# Changing a minibinder against a Moraxella osloensis protein

The target is a DUF2958 domain-containing protein from Moraxella osloensis.

Target sequence: MKNSAYVPPRQLNALTEEQKAKIDEIFDTMPKTYEQDGLGDEAVAHLHYMVETPNGYTCHWFITEKDMEEPQYQAFGLVRLHNWPSELGYISLVELCEIDSMKLDLDFKPTTLSQIYATYLNAA

Starting binder: IEELRRRVERAPGDSYAAARAAALIARYLIEGGPSDEEELEELRELWKRAAEISREEREREKRERLQ

Folding the sequences together gives this model.
Amino acid sequence: MKNSAYVPPRQLNALTEEQKAKIDEIFDTMPKTYEQDGLGDEAVAHLHYMVETPNGYTCHWFITEKDMEEPQYQAFGLVRLHNWPSELGYISLVELCEIDSMKLDLDFKPTTLSQIYATYLNAA
Amino acid sequence: IEELRRRVERAPGDSYAAARAAALIARYLIEGGPSDEEELEELRELWKRAAEISREEREREKRERLQ
């Protein structure tokens, strides 16, 4: 797979070839830096990273734009850490995958930020 | 926490540094680094500041591109 650096290492061994192809397709087709600028809450997140830890922290990263260059140090999206207010900002996918408990949500479907606020972030 | 403070302080003007600081703040939180409520609140403030810098740098970079 082309994008193994952006999949949490613990998950790589368990991915089927179909899952690997879907992840690569998402990266190949998702917006790049600035391509969703101006959409506000209508911007679409294409990837969802999450953490659920034994110490009670649940964190979410919803990626709306990948970095226009490799490696993906400056992807962009919406982040909610624990119960803190969510923030839009640059997201380093390489650094996220260094977090041992990180999971790429394999069931995530493209979702607008407005919908993410209503569903994923409302349950906090 | 002192290193995270330093990274956030140095991040203005550098979108990569802001993204890296944000990632390291998240990692510190997730790995249970804050020892008390005071550290947790400081980490929250650092997180907010790193995100603000990210957005400021993105807007500046966009403006430079558009002229």

Every structure and outcome here is a computed prediction about the interface, not a measurement.

## Round 1: R44Y+A51V

Q: Is R44Y+A51V a predicted gain, a loss, or neutral for binding?

A: Neutral. On binder helix 3, Tyr44 keeps arginine's contact with target Trp84 and adds Pro85, while Val51 meets target Glu87 as alanine did. Only gains are carried forward, so the starting binder remains the working design.

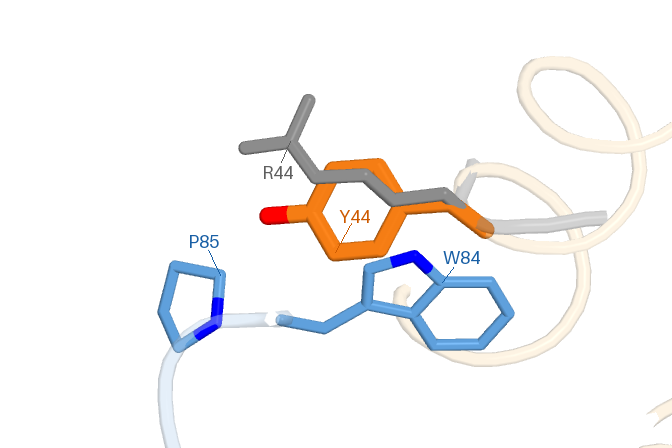
R44Y beside target Trp84 and Pro85, with the old side chain gray, the new one orange and target residues blue. Each close-up shows one of several predicted models, with close polar atoms joined by dashes; only those that persist from model to model count as bonds in the text.

## Round 2: K48N+S54Y

Q: Is K48N+S54Y expected to enhance binding?

A: No, to reduce it. Binder position 48 grazes target Glu87 either way. Tyr54 reaches target Phe76 and Leu88 but loses serine's hydrogen bond to the Tyr90 backbone, and binder Arg55 lets go of Leu88. The ring may crowd a spot suited to a small hydroxyl.

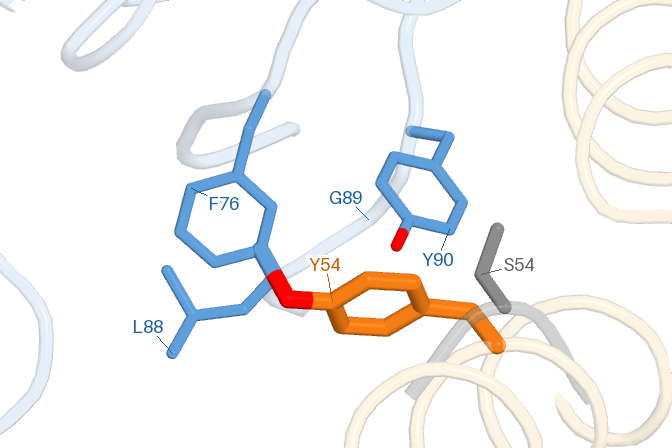
S54Y with target Phe76, Leu88, Gly89 and Tyr90.

## Round 3: S15Q+R20V

Q: Your verdict on S15Q+R20V: a help, a hindrance, or neither for predicted binding?

A: Neither, really. On binder helix 2, Gln15 still touches target Gln74 and Tyr90, without serine's hydrogen bond to Gln74. Val20 replaces a salt bridge to target Glu95 with simple contact. Neither polar link looks essential.

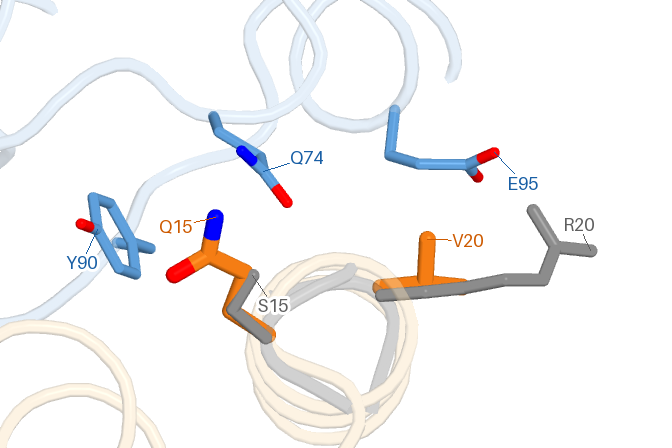
S15Q+R20V with target Gln74, Tyr90 and Glu95.

## Round 4: R20Y+E59K

Q: How would you label R20Y+E59K: gain, loss or neutral?

A: Neutral, as modelled. Binder Tyr20 lies against target Glu95 without the salt bridge. Lys59 removes a negative charge near target Asp37 but finds no lasting partner. The effects may be small, or may cancel.

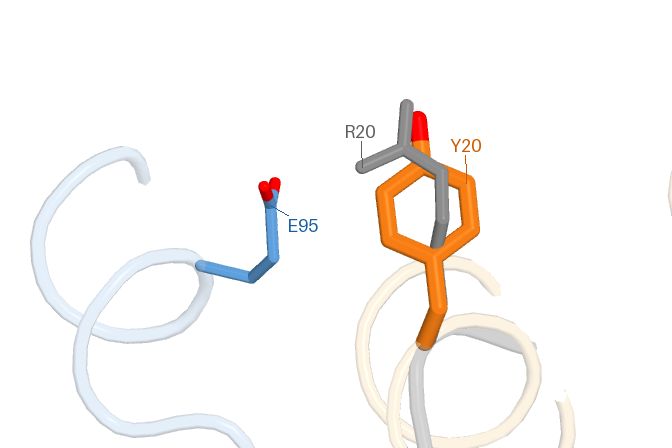
R20Y beside target Glu95.

## Round 5: R27G+G32D

Q: Does R27G+G32D enhance predicted binding?

A: No, it is about the same. Binder Gly27 loses arginine's salt bridge to target Glu98 and most contact with Ile99, and Asp32, in a loop, no longer brushes target Asn55. Binder Glu31 now meets target Ile99 and the Asp100 backbone, perhaps compensating.

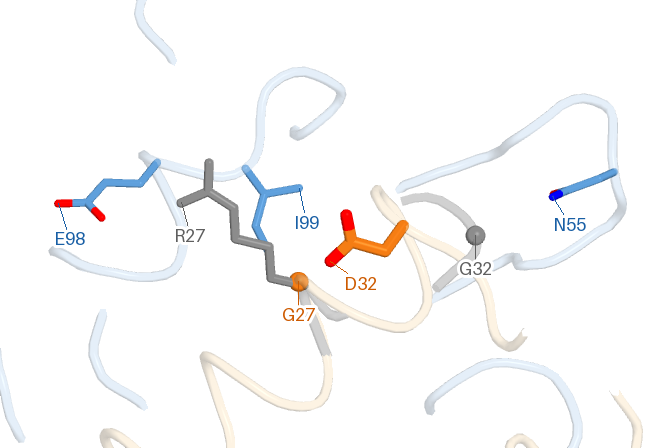
R27G+G32D with target Asn55, Glu98 and Ile99.

## Round 6: Y16L+L43Y

Q: Would you call Y16L+L43Y a help, a hindrance, or neither?

A: Neither, by prediction. Binder Leu16 keeps the contact with target Tyr73 and the backbone hydrogen bond to Gln74, so a ring seems optional there. Binder Tyr43 only skims target Trp84, where leucine rested.

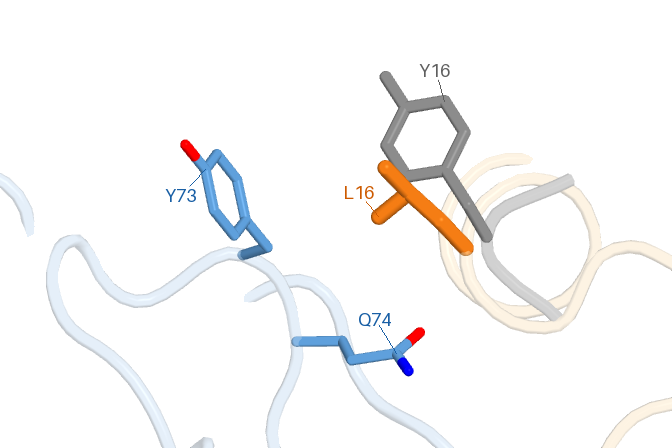
Y16L beside target Tyr73 and Gln74.

## Round 7: R20E+W47R

Q: Gain, loss or neutral: what is predicted for R20E+W47R?

A: Neutral. Binder Glu20 faces target Glu95 with a like charge. Arg47 keeps tryptophan's contacts with target Leu81, Trp84 and Glu87, adding a salt bridge to Glu87 and hydrogen bonds to the Val79 and Pro85 backbones. These may offset the missing ring.

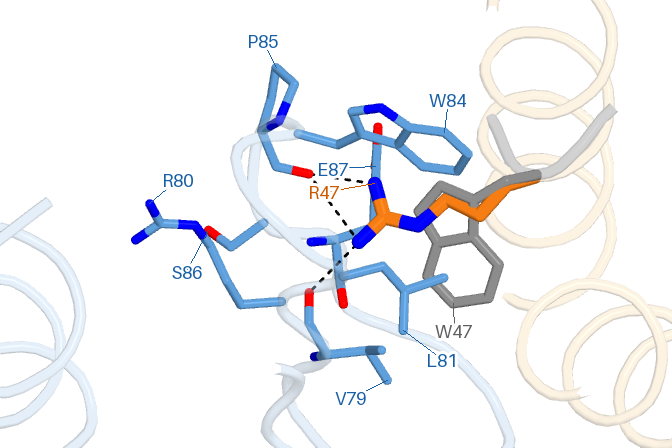
W47R with target Val79, Leu81, Trp84, Pro85 and Glu87.

## Round 8: I30M+W47V

Q: Does I30M+W47V strengthen modelled binding?

A: No, it weakens it. Binder Met30 trades target Cys59 and Trp61 for Glu52 and Thr53. Val47 keeps target Leu81 and Trp84 but loses Val79 and Glu87. Poorer hydrophobic fit at either site could be responsible.

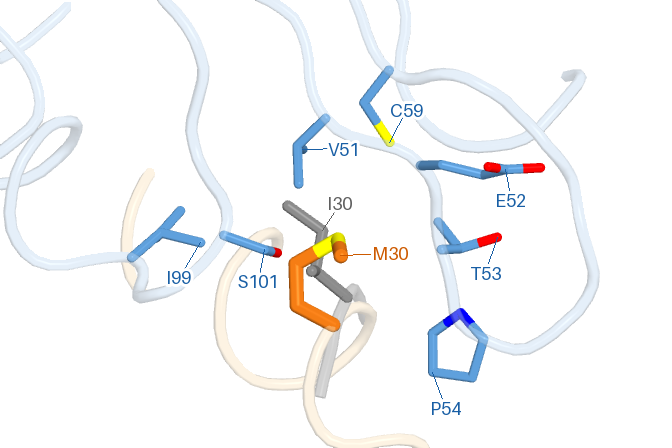
I30M with target Val51, Glu52, Thr53, Cys59 and Ile99.

## Round 9: E31Y+R44Y

Q: Is E31Y+R44Y a help, a hindrance, or neither for predicted binding?

A: Neither. Binder position 31, previously unengaged, hydrogen bonds to the target's Asp100 backbone, and Tyr44 again adds target Pro85. Possibly offsetting this, binder Arg27 and Glu61 lose polar links to target Glu98 and Tyr34, respectively.

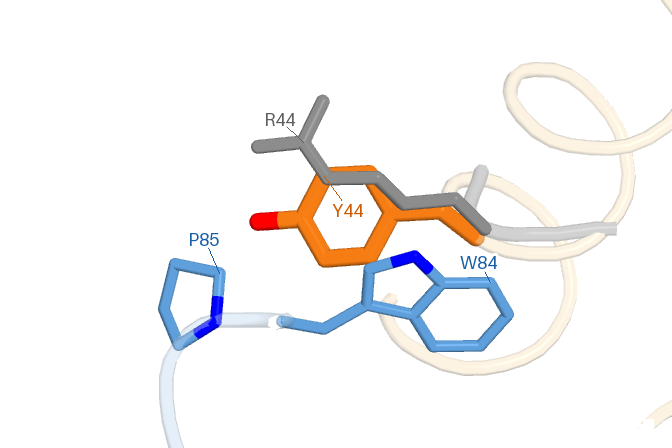
R44Y beside target Trp84 and Pro85.

## Round 10: A26I+L43S

Q: Where does A26I+L43S fall: gain, loss or neutral?

A: A predicted loss. Binder Ile26 adds target Trp61 to its Leu81 contact, but its neighbours Leu29 and Ile30 lose target Tyr57 and Cys59. Ser43 gives up target Trp84. Crowding at 26 and lost hydrophobic cover at 43 are both plausible causes.

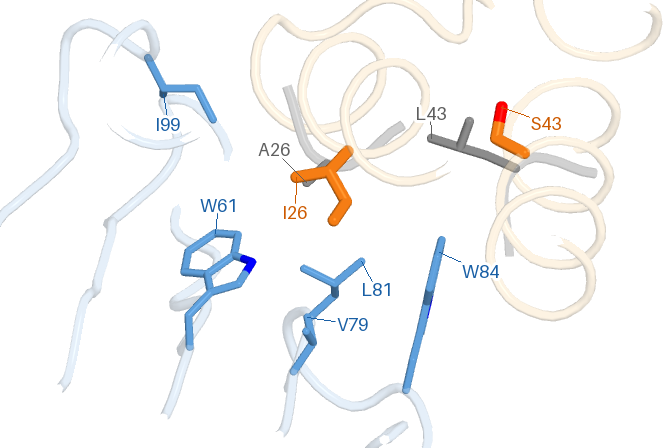
A26I+L43S with target Trp61, Leu81 and Trp84.

## Round 11: L29N+R58T

Q: Should we expect L29N+R58T to enhance binding?

A: No, predicted binding falls sharply. Binder Asn29 keeps target Trp84 but loses Tyr57 and Leu81. Thr58 hydrogen bonds to target Tyr90, yet forfeits Phe76 and arginine's salt bridges to Asp37 and Glu65. Hydrophobic contact and charge pairing disappear together, so either could matter.

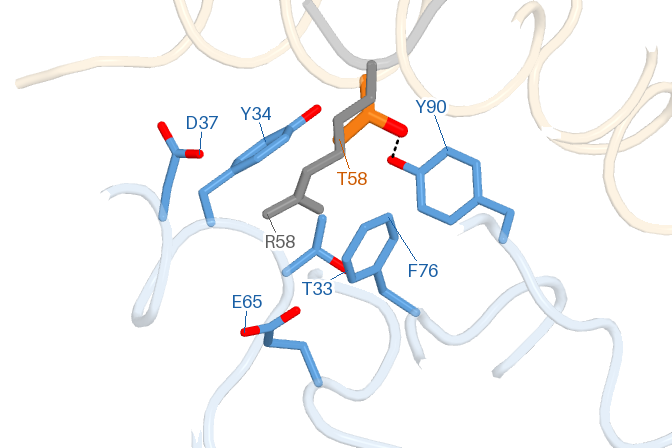
R58T with target Tyr34, Asp37, Glu65, Phe76 and Tyr90.

## Round 12: W47F+K48R

Q: What is your verdict on W47F+K48R: help, hindrance or neither?

A: A predicted help, and this becomes the working design. Binder Phe47 meets target Val79, Leu81, Trp84 and Glu87 just as tryptophan did, and position 48 still only grazes Glu87. The smaller ring may fit this largely hydrophobic patch better, but the contacts don't explain the gain or say which change earns it.

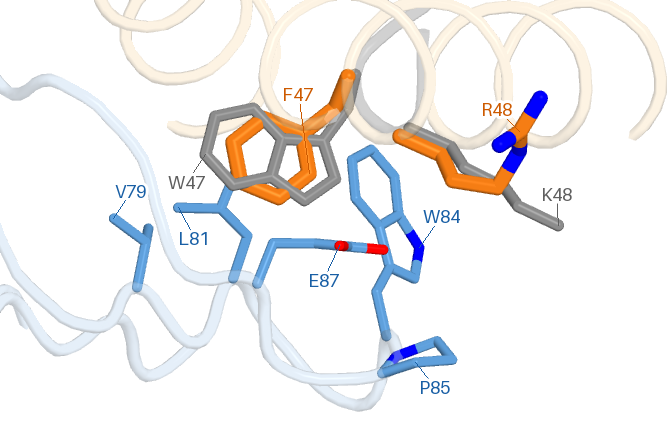
W47F+K48R with target Val79, Leu81, Trp84 and Glu87.

## Round 13: R20L+A22M

Q: Against the new working design, is R20L+A22M a gain, a loss, or neutral?

A: Neutral, as computed. Binder Leu20 touches target Glu95 without a salt bridge, again suggesting that position 20 is tolerant. Met22 reaches target Gly89, which alanine did not, while binder Ser54 loses that contact.

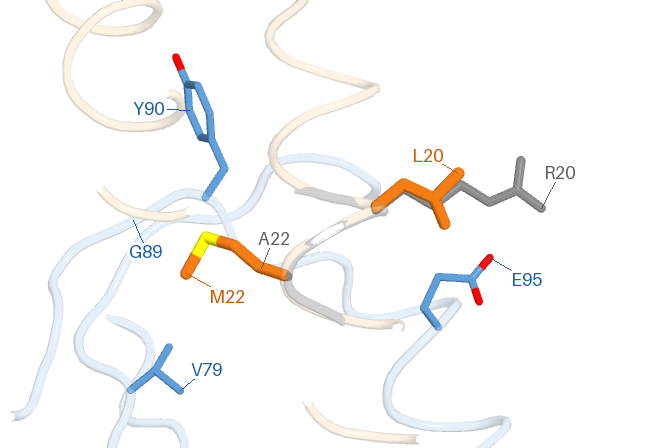
R20L+A22M with target Val79, Gly89, Tyr90 and Glu95.

## Round 14: R44E+R58H

Q: Does R44E+R58H improve predicted binding?

A: No, it reduces it. Binder Glu44 still lies against target Trp84. His58 retains target Tyr34, Phe76 and Tyr90 but loses the salt bridges to Asp37 and Glu65. Shorter and mostly uncharged, histidine probably serves those acids poorly, though Glu44 may share the blame.

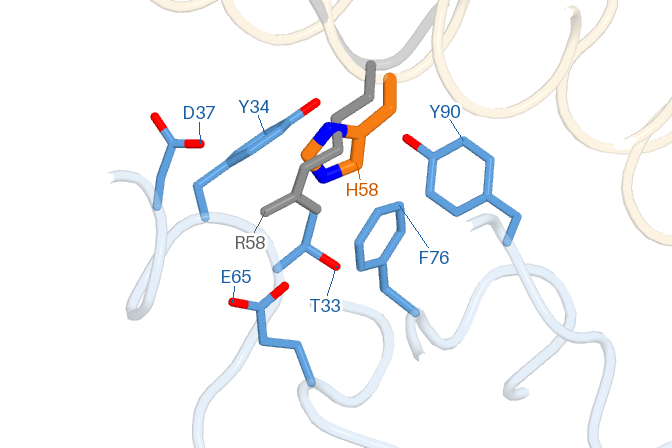
R58H with target Tyr34, Asp37, Glu65, Phe76 and Tyr90.

## Round 15: F47H+R58V

Q: Help, hindrance or neither: what do you make of F47H+R58V?

A: A predicted hindrance. Binder His47 keeps phenylalanine's partners, though with a more polar ring. Val58 touches the same target aromatics as arginine but cannot pair with the acids, again suggesting that charge matters there.

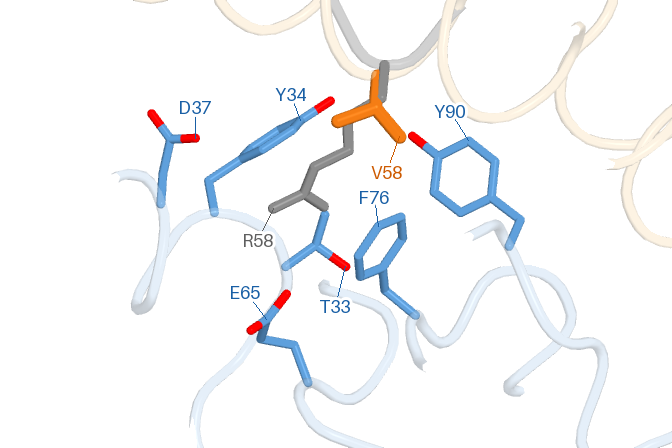
R58V with target Tyr34, Asp37, Glu65, Phe76 and Tyr90.

## Round 16: A26L+R58V

Q: Would you label A26L+R58V a gain, a loss, or neutral?

A: A large predicted loss. Binder Leu26 adds target Trp61. Val58 now meets target Gln74 and Tyr90, losing Tyr34 and Phe76 along with the salt bridges, and binder Ser15 and Tyr16 lose their hydrogen bonds to Gln74. Since R58V costs less alongside F47H, bulk at 26 may be shifting the binder.

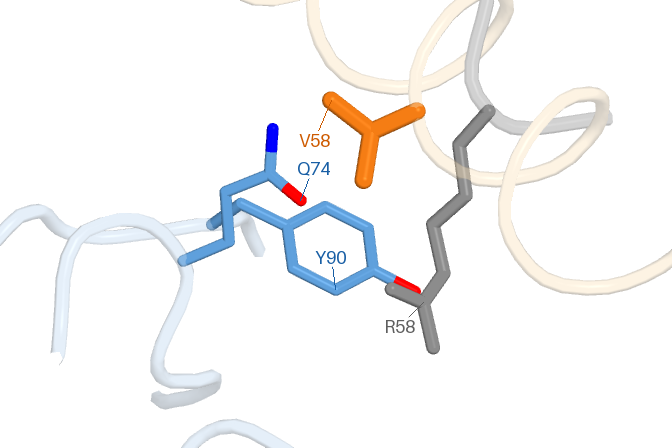
R58V with target Gln74 and Tyr90, the old binder overlaid on the new pose.

## Round 17: L29G+I30V

Q: Is binding expected to strengthen with L29G+I30V?

A: No, to weaken. Binder Gly29 loses target Trp84 and scarcely reaches Tyr57. Val30 keeps target Val51 and adds Tyr57, but loses Cys59, Trp61 and Ile99. The smaller residues probably leave this hydrophobic surface underfilled, and glycine may loosen the helix.

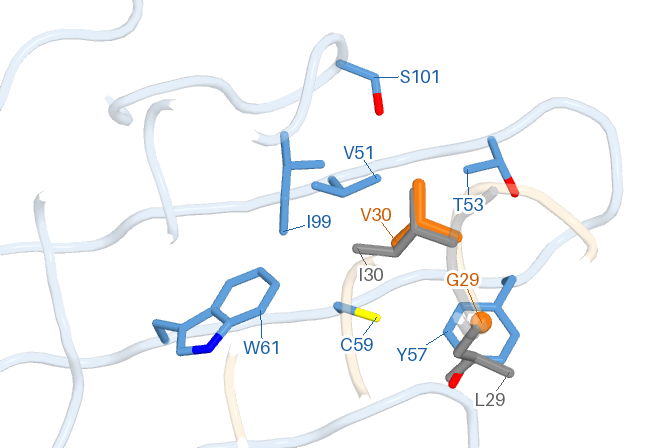
L29G+I30V with target Val51, Tyr57, Cys59, Trp61 and Ile99.

## Round 18: I1V+R65G

Q: Does I1V+R65G help predicted binding, hinder it, or neither?

A: It helps, and both changes are kept. Binder position 1 has no lasting target contact either way. At the other end, Gly65 gives up arginine's contact with target Tyr34, while binder Glu61 settles against target Tyr90. These contacts offer no clear explanation.

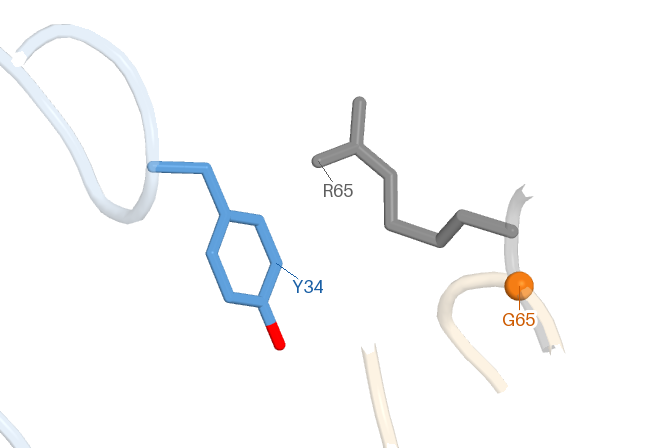
R65G beside target Tyr34.

## What this target wants

The best design carries I1V+W47F+K48R+R65G. Its interface is confidently modelled, and it is predicted to bind far better than the start.

Final binder: VEELRRRVERAPGDSYAAARAAALIARYLIEGGPSDEEELEELRELFRRAAEISREEREREKREGLQ

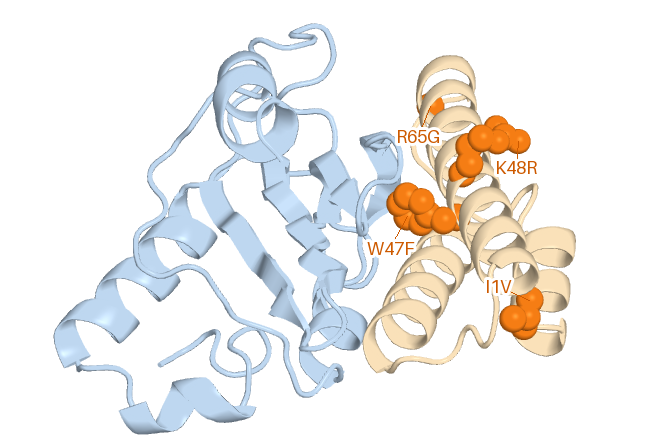
The final complex, with the target pale blue, the binder pale orange and the changed side chains as orange spheres.

On binder helix 3, the predictions favor Arg58, whose long, positive side chain lies along target Tyr34, Phe76 and Tyr90 and pairs with Asp37 and Glu65. Every variant replacing it fares worse, although each carries another change. They also favor a small hydrogen-bonding residue at 54, beside the target's Tyr90 backbone, and phenylalanine at 47, introduced with Arg48, against target Val79, Leu81 and Trp84.

On helix 2, they favor substantial hydrophobic side chains, Leu29 and Ile30, over the patch around target Val51, Tyr57, Cys59 and Ile99, with a small alanine at 26. Binder positions 20 and 44 appear more forgiving, and Arg65 seems dispensable.

The changes to avoid, on these paired predictions, are removing the charge at 58, shrinking 29 and 30, and adding bulk at 26 or 54, even when that bulk brings new contacts.